# Nanobody substitutions against migration and invasion enhancer 1

A phenylalanine in a loop of migration and invasion enhancer 1 (MIEN1) marks the site studied here, alongside a helix bearing both hydrophobic and acidic side chains. The binder is a nanobody of 113 residues. All structures and binding outcomes below are computed predictions, and none comes from an assay.

Target sequence: MSSSGGDGAGSGGTEPGDGCGNGSGSGSERRVHIMVEYCEPCGFGATYEELASAVKEEYPDIEIESRLGGTGAFEIEINGQLVFSKLENGGFPYEKDLMEAIRRARNGEPLHKITNSRPPCVLL

Starting nanobody: DVQLQASGGGSVQAGGSLRLSCVASQNISENAAYGWYRQVPGSQRERVALIANELIMSAGSVEGRFTISRDNAKNSIYLQMNNLKPEDSAVYYCRAKDDREYWGQGTQVTVSS

Predicted complex (target, then binder):
Amino acid sequence: MSSSGGDGAGSGGTEPGDGCGNGSGSGSERRVHIMVEYCEPCGFGATYEELASAVKEEYPDIEIESRLGGTGAFEIEINGQLVFSKLENGGFPYEKDLMEAIRRARNGEPLHKITNSRPPCVLL
Amino acid sequence: DVQLQASGGGSVQAGGSLRLSCVASQNISENAAYGWYRQVPGSQRERVALIANELIMSAGSVEGRFTISRDNAKNSIYLQMNNLKPEDSAVYYCRAKDDREYWGQGTQVTVSS
Repeated sequence: MSSSGGDGAGSGGTEPGDGCGNGSGSGSERRVHIMVEYCEPCGFGATYEELASAVKEEYPDIEIESRLGGTGAFEIEINGQLVFSKLENGGFPYEKDLMEAIRRARNGEPLHKITNSRPPCVLL
Repeated sequence: DVQLQASGGGSVQAGGSLRLSCVASQNISENAAYGWYRQVPGSQRERVALIANELIMSAGSVEGRFTISRDNAKNSIYLQMNNLKPEDSAVYYCRAKDDREYWGQGTQVTVSS
């Protein structure tokens, strides 16, 4: 009949519970940093925001940030390695190719440059 | 006060095609992001395809089958949906975002097996 005082009170306020098991397995994911260098006067700010949002939806723990670039720039680096260049390719990357590059980086696999950009009418 | 009007939904058999249209009531910045999203009851709204300037991003589940496009002269965006599957059944919403975010009321797409 004496069980008052367990509720609402911070009964867990004693020693911090260490009940969070460290269950991370071997082959843990590597940290991935994405830097997008883009031309803000070109209006690519909104473009960056949508790309960043899509990446974060798929990989919520990814660090992605931007910096201003020169005219026409939309340059994507993963862990300091350039994986896509609009200045070289003339277009924008497909999401599938970007997500694959990110998956490879998280797994410690070699990164490859993305050379495929929207060629619906012409194959070169 | 931009309003988006989505249309073009309907019922089709698996393997069929539909073209969705979304017309904005006013000119929105050319640098705005435009997109199509879909939602089934009880689930979160998910991105289907977007276009921001020349960037096109399409969900993997629709890549190669759906094509987003934009006609700035008509303040419109489109979603061409080919090789439809029952899994594509949902309410499809168009979205436009510049400083503010605008949503259409949605158009139902139903794909029968």

Numbering runs sequentially along each chain, without an antibody scheme. In the starting model, the binder's CDR2 lies against the target's T47, L51 and loop phenylalanine F92. Binder R47 and R95 form salt bridges with target E95 and E50, respectively. Each step makes a substitution in the parent sequence, meaning the best design so far.

## L55->M

Binder L55, in CDR2, packs against target T47, L51 and F92. The predicted outcome of L55->M is a gain of affinity, and M55 enters the parent sequence.

Methionine keeps those contacts and reaches target P93, while binder N53 picks up F92 and binder M57 picks up E50. A longer, unbranched side chain probably fits further into this hydrophobic patch.

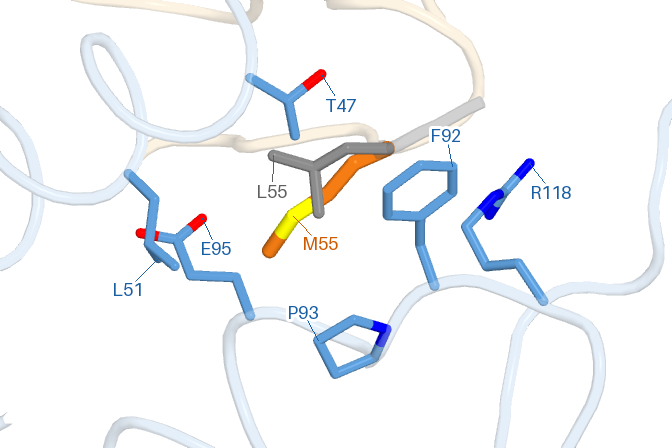
L55->M near target T47, L51, F92 and P93, with the old side chain gray, the new one orange and target residues blue. Here and below, any dashes link polar atoms that lie close in one sampled model; only those that persist from model to model count as bonds in the text.

## N53->S

Binder N53, in CDR2, rests on target F44 and F92 and hydrogen-bonds to T47. In predicted binding, N53->S is about level with the parent sequence, which stays as it is.

Serine makes the same contacts, so a small neutral hydroxyl appears able to replace the amide. Elsewhere, binder E63 gains a salt bridge with target K96, and binder M55 loses L51.

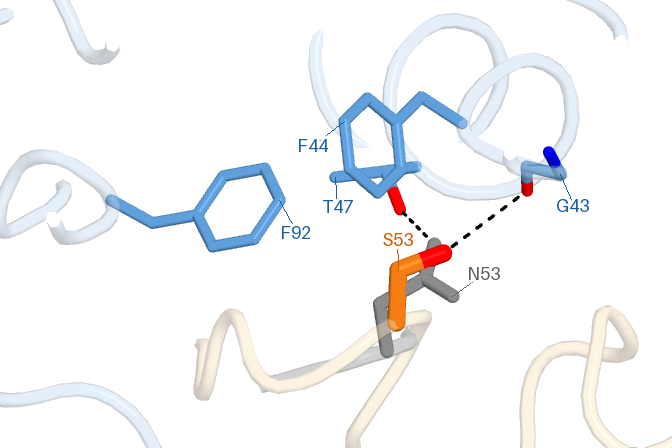
N53->S beside target G43, F44, T47 and F92.

## N53->D

The same asparagine, with its T47 hydrogen bond and aromatic neighbors, now becomes aspartate. The thing to know about N53->D is that it greatly weakens the predicted interaction, so N53 stays.

D53 retains only the contact with target F44. Aspartate is nearly the shape of asparagine, which points to charge as the cause: a carboxylate is costly to shield from water beside aromatic rings.

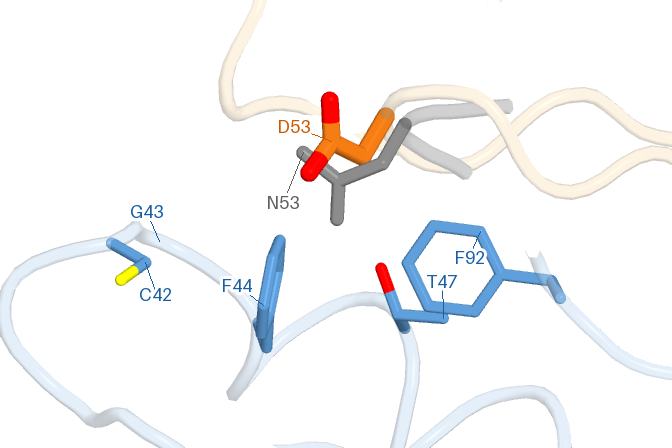
N53->D beside target G43, F44, T47 and F92.

## M57->L

Binder M57, in CDR2, lies against target E50, L51 and E95. M57->L is a predicted gain for binding and joins M55 in the parent sequence.

Leucine touches the same residues, and binder N53 slips off F92, so the contacts alone do not explain the gain. A less flexible hydrophobic side chain may settle against L51 at a lower entropic cost.

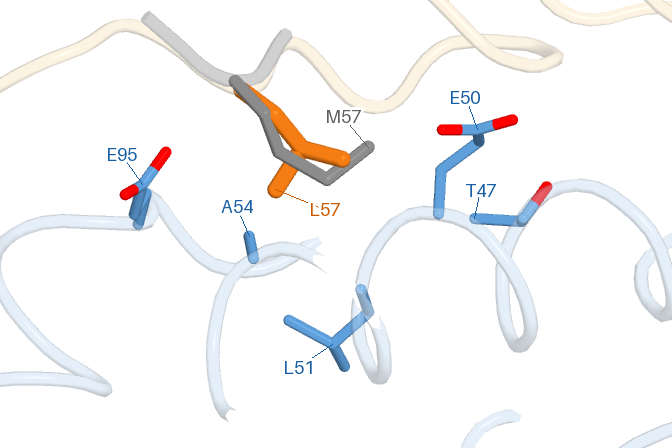
M57->L among target E50, L51, A54 and E95.

## E30->L

Binder E30, in CDR1, has no stable contact with the target. For E30->L, the prediction is essentially unchanged affinity, and the substitution is not kept.

Leucine finds no partner either, which probably explains the indifference. Binder K97 gains a salt bridge with target E49, while binder N53 loses its hydrogen bond to T47.

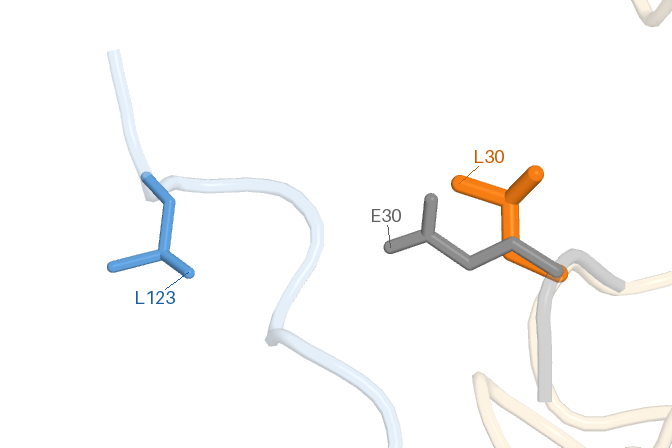
E30->L with target L123.

## E54->I

Binder E54, in CDR2, packs against target F92. E54->I is a large predicted regression from the parent sequence and is discarded.

Isoleucine keeps F92 and adds target P120, so lost packing is not the explanation. The glutamate's charge may suit the nearby target R118, or a side chain branched next to the backbone may strain the loop.

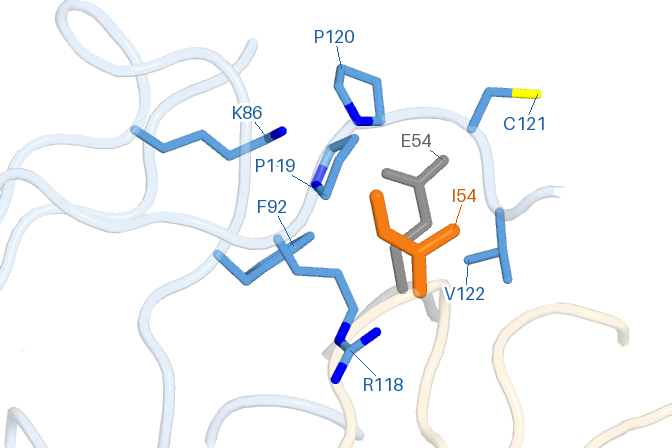
E54->I near target F92, R118 and P120.

## E30->S

Here serine replaces binder E30, which makes no lasting target contact. E30->S leaves the predicted interaction much as it is, and the parent sequence is unchanged.

Serine also stays clear of the target, suggesting that neither size nor charge matters much here. The hydrogen bond from binder N53 to target T47 again disappears without evident cost.

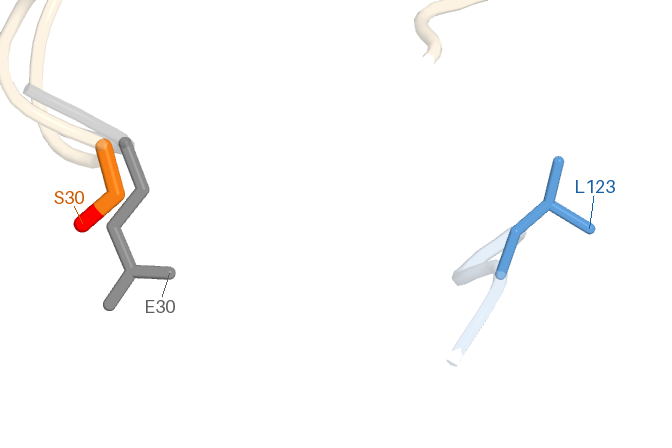
E30->S with target L123.

## L57->G

Binder L57 sits against target E50, L51 and E95. L57->G is a heavy predicted loss for binding, so leucine remains.

Glycine only grazes E95. Binder S58 loses its backbone hydrogen bond to E95, and binder R47 trades its salt bridge with target E57 for one with E50. New contacts from binder N31 to the target C42 backbone and from binder N53 to F92 do not compensate. Removing the side chain likely leaves a gap and loosens CDR2.

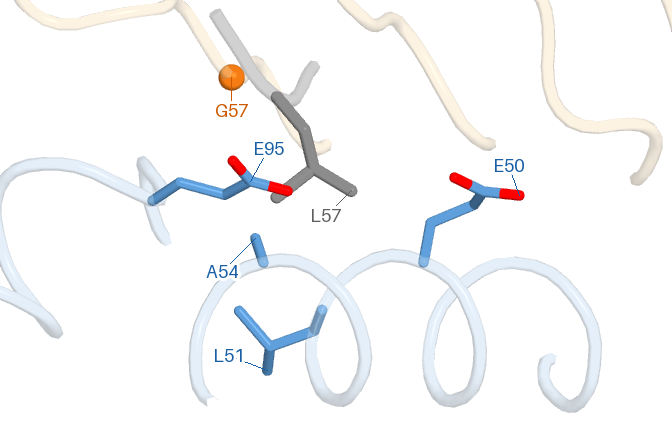
L57->G among target E50, L51, A54 and E95.

## I56->R

Binder I56, in CDR2, leans on target R118. The predicted outcome of I56->R is no real change in affinity, and I56 is retained.

Arginine still packs against R118, despite bringing like charges together. Binder N53 loses its T47 hydrogen bond, and binder L57 loses E95. The position may be exposed enough for water to screen the repulsion.

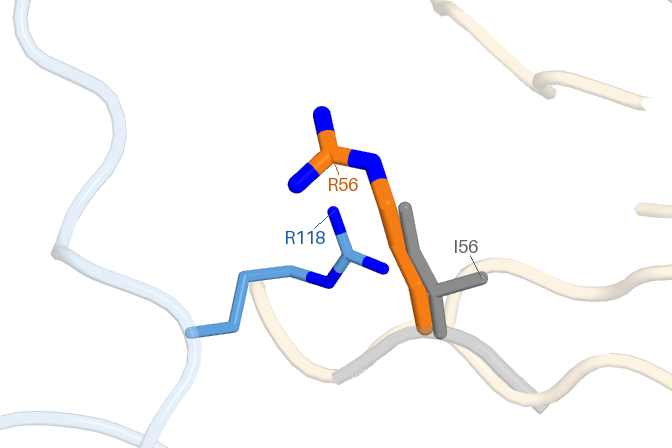
I56->R next to target R118.

## M55->I

In the current parent sequence, binder M55 contacts target T47, L51, F74, F92 and P93. Predicted binding for M55->I falls far below that of the parent sequence, which keeps methionine.

The variant yields no reliable bound structure, so its contacts cannot be read. Isoleucine is shorter and branches near the backbone, and plausibly cannot follow methionine into the patch.

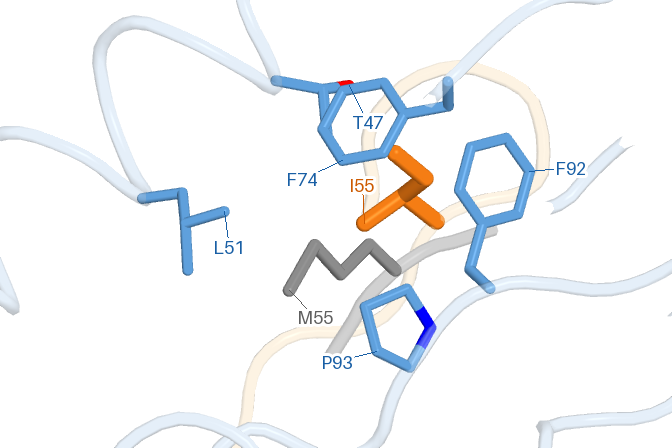
M55->I with target T47, L51, F74, F92 and P93.

## E30->R

This step reverses the charge of binder E30, still without a steady partner on the target. E30->R has little effect on the modelled interaction and is not carried forward.

Arginine makes no stable contact, and the bond between binder N53 and target T47 drops out once more. With hydrophobic, small polar and basic replacements all tolerated, position 30 seems to lie outside the interface.

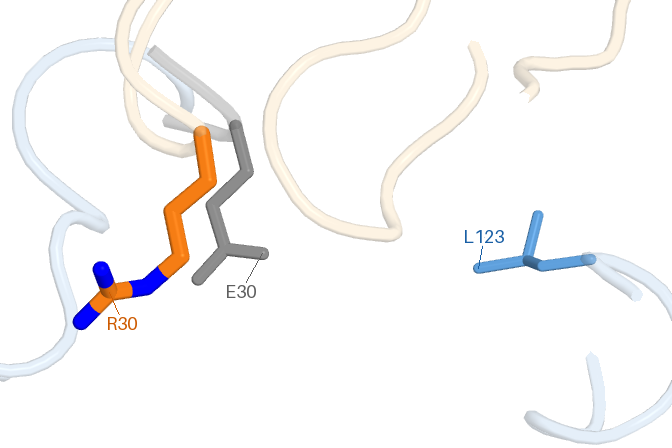
E30->R with target L123.

## K97->P

Binder K97, in CDR3, only brushes target E50. K97->P is a large loss for predicted binding and is dropped.

Proline has no lasting target contact, and binder R95 loses its salt bridge with E50. Proline restricts the backbone and lacks an amide hydrogen, so it may reshape CDR3 and displace R95. Removing a positive charge near the acidic helix could also contribute.

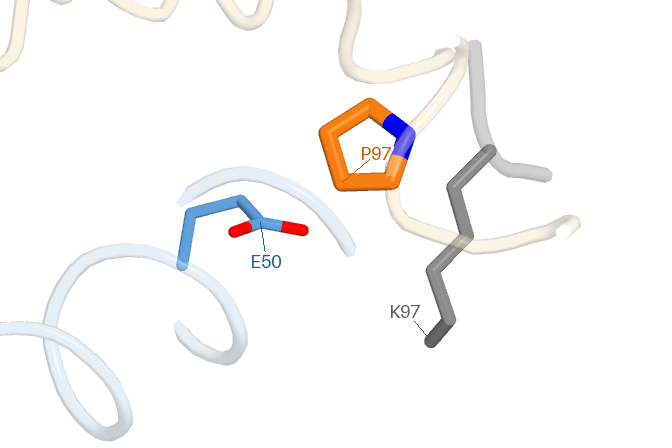
K97->P near target E50.

## N31->F

Binder N31, in CDR1, packs against target G43. For N31->F, the prediction is a gain of affinity, and F31 joins M55 and L57 in the parent sequence.

The phenylalanine has no steady target contact, although binder A52 now touches E50. The contacts do not readily explain the gain, which may come indirectly from how the binder's loops sit.

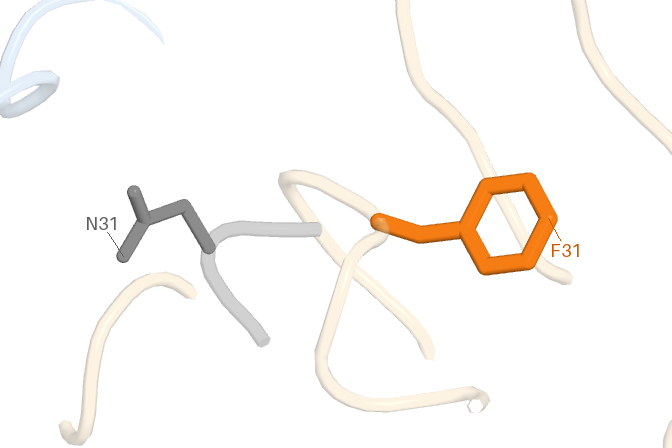
N31->F, with the old binder laid onto the new pose and no target residue close enough to draw.

## M55->I with F31 present

Isoleucine again replaces binder M55, which still touches target T47, L51, F74, F92 and P93. In this background, M55->I is a predicted regression from the parent sequence, and M55 stays.

This time the contacts can be read: I55 holds T47 and F92 but misses L51, F74 and P93. Binder A52 loses its packing on T47, while binder K97 gains a salt bridge with E49. Since leucine also trails methionine, reach and shape probably matter beyond hydrophobicity.

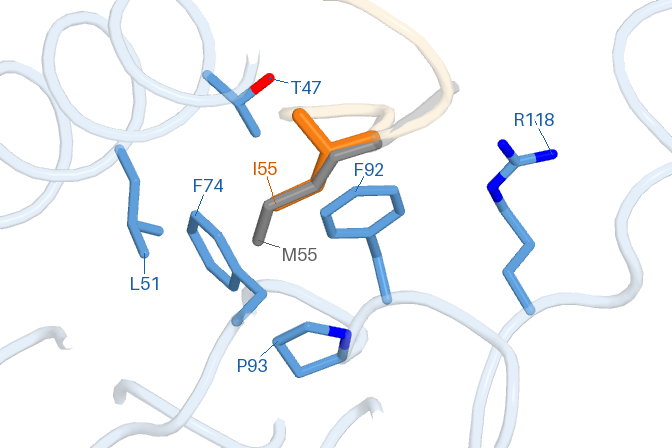
M55->I in the F31 background, with target T47, L51, F74, F92 and P93.

## L57->K

Lysine replaces binder L57, which is lodged against target E50, L51 and E95. L57->K sharply weakens the predicted interaction and is set aside.

No dependable bound structure emerges. Although the flanking glutamates might seem to invite a positive charge, the position probably needs nonpolar packing against L51, which leucine and methionine both supply.

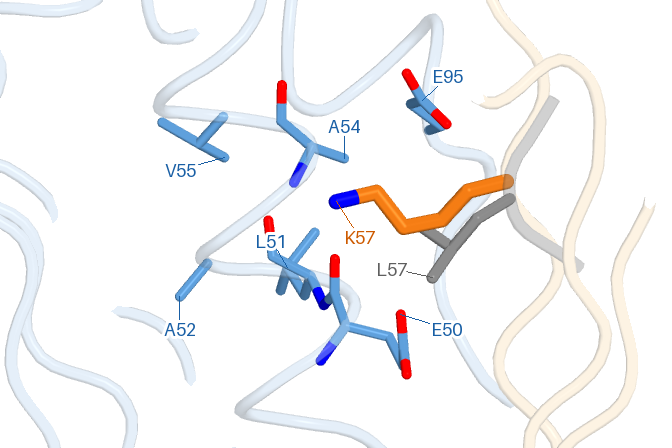
L57->K laid onto the earlier design's pose, among target E50, L51, A54 and E95.

## F31->L

Binder F31 has no persistent contact with the target. F31->L is predicted to be roughly binding-neutral, so the parent sequence keeps F31.

Leucine likewise makes no stable contact. Whatever position 31 contributes, it does not appear to require an aromatic ring.

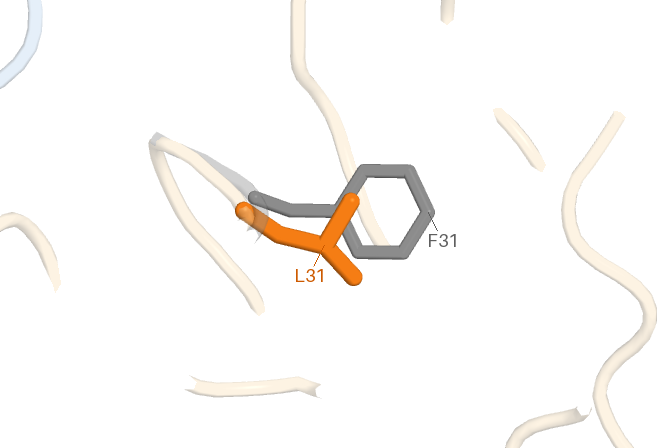
F31->L, with no target residue close enough to draw.

## The design with N31->F + L55->M + M57->L

The best design overall carries N31->F + L55->M + M57->L. Its predicted binding is far better than that of the starting nanobody, and its interface is modelled with confidence.

Final sequence: DVQLQASGGGSVQAGGSLRLSCVASQNISEFAAYGWYRQVPGSQRERVALIANEMILSAGSVEGRFTISRDNAKNSIYLQMNNLKPEDSAVYYCRAKDDREYWGQGTQVTVSS

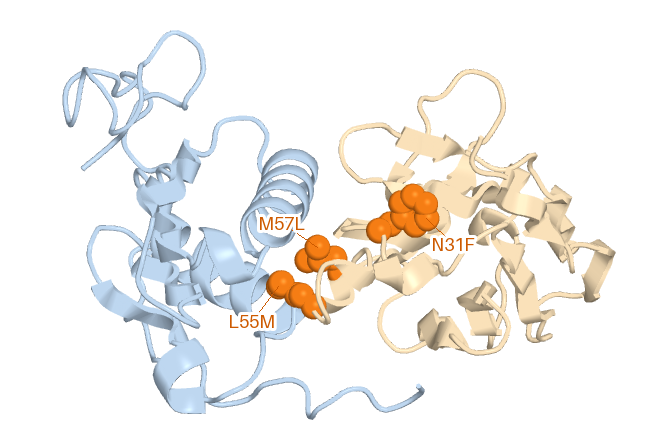
The whole final complex, with the target pale blue, the binder pale orange and the side chains that differ from the start as orange spheres.

## What the predictions favor

CDR2 carries most of the modelled interface. The predictions favor methionine at binder position 55, reaching across target T47, L51, F74, F92 and P93, and leucine at 57, against L51. Position 53 suits a neutral polar residue such as asparagine or serine, and glutamate is preferred to isoleucine at 54.

Around this core, binder R47 pairs with target E57 and E95, and binder R95 with target E50, though neither arginine is substituted directly. Phenylalanine or leucine is favored at binder position 31, for reasons the contacts leave open. Position 30 tolerates varied side chains, and 56 accepts isoleucine or arginine.

The predictions argue against aspartate at binder position 53, isoleucine at 54 or 55, glycine or lysine at 57, and proline at 97.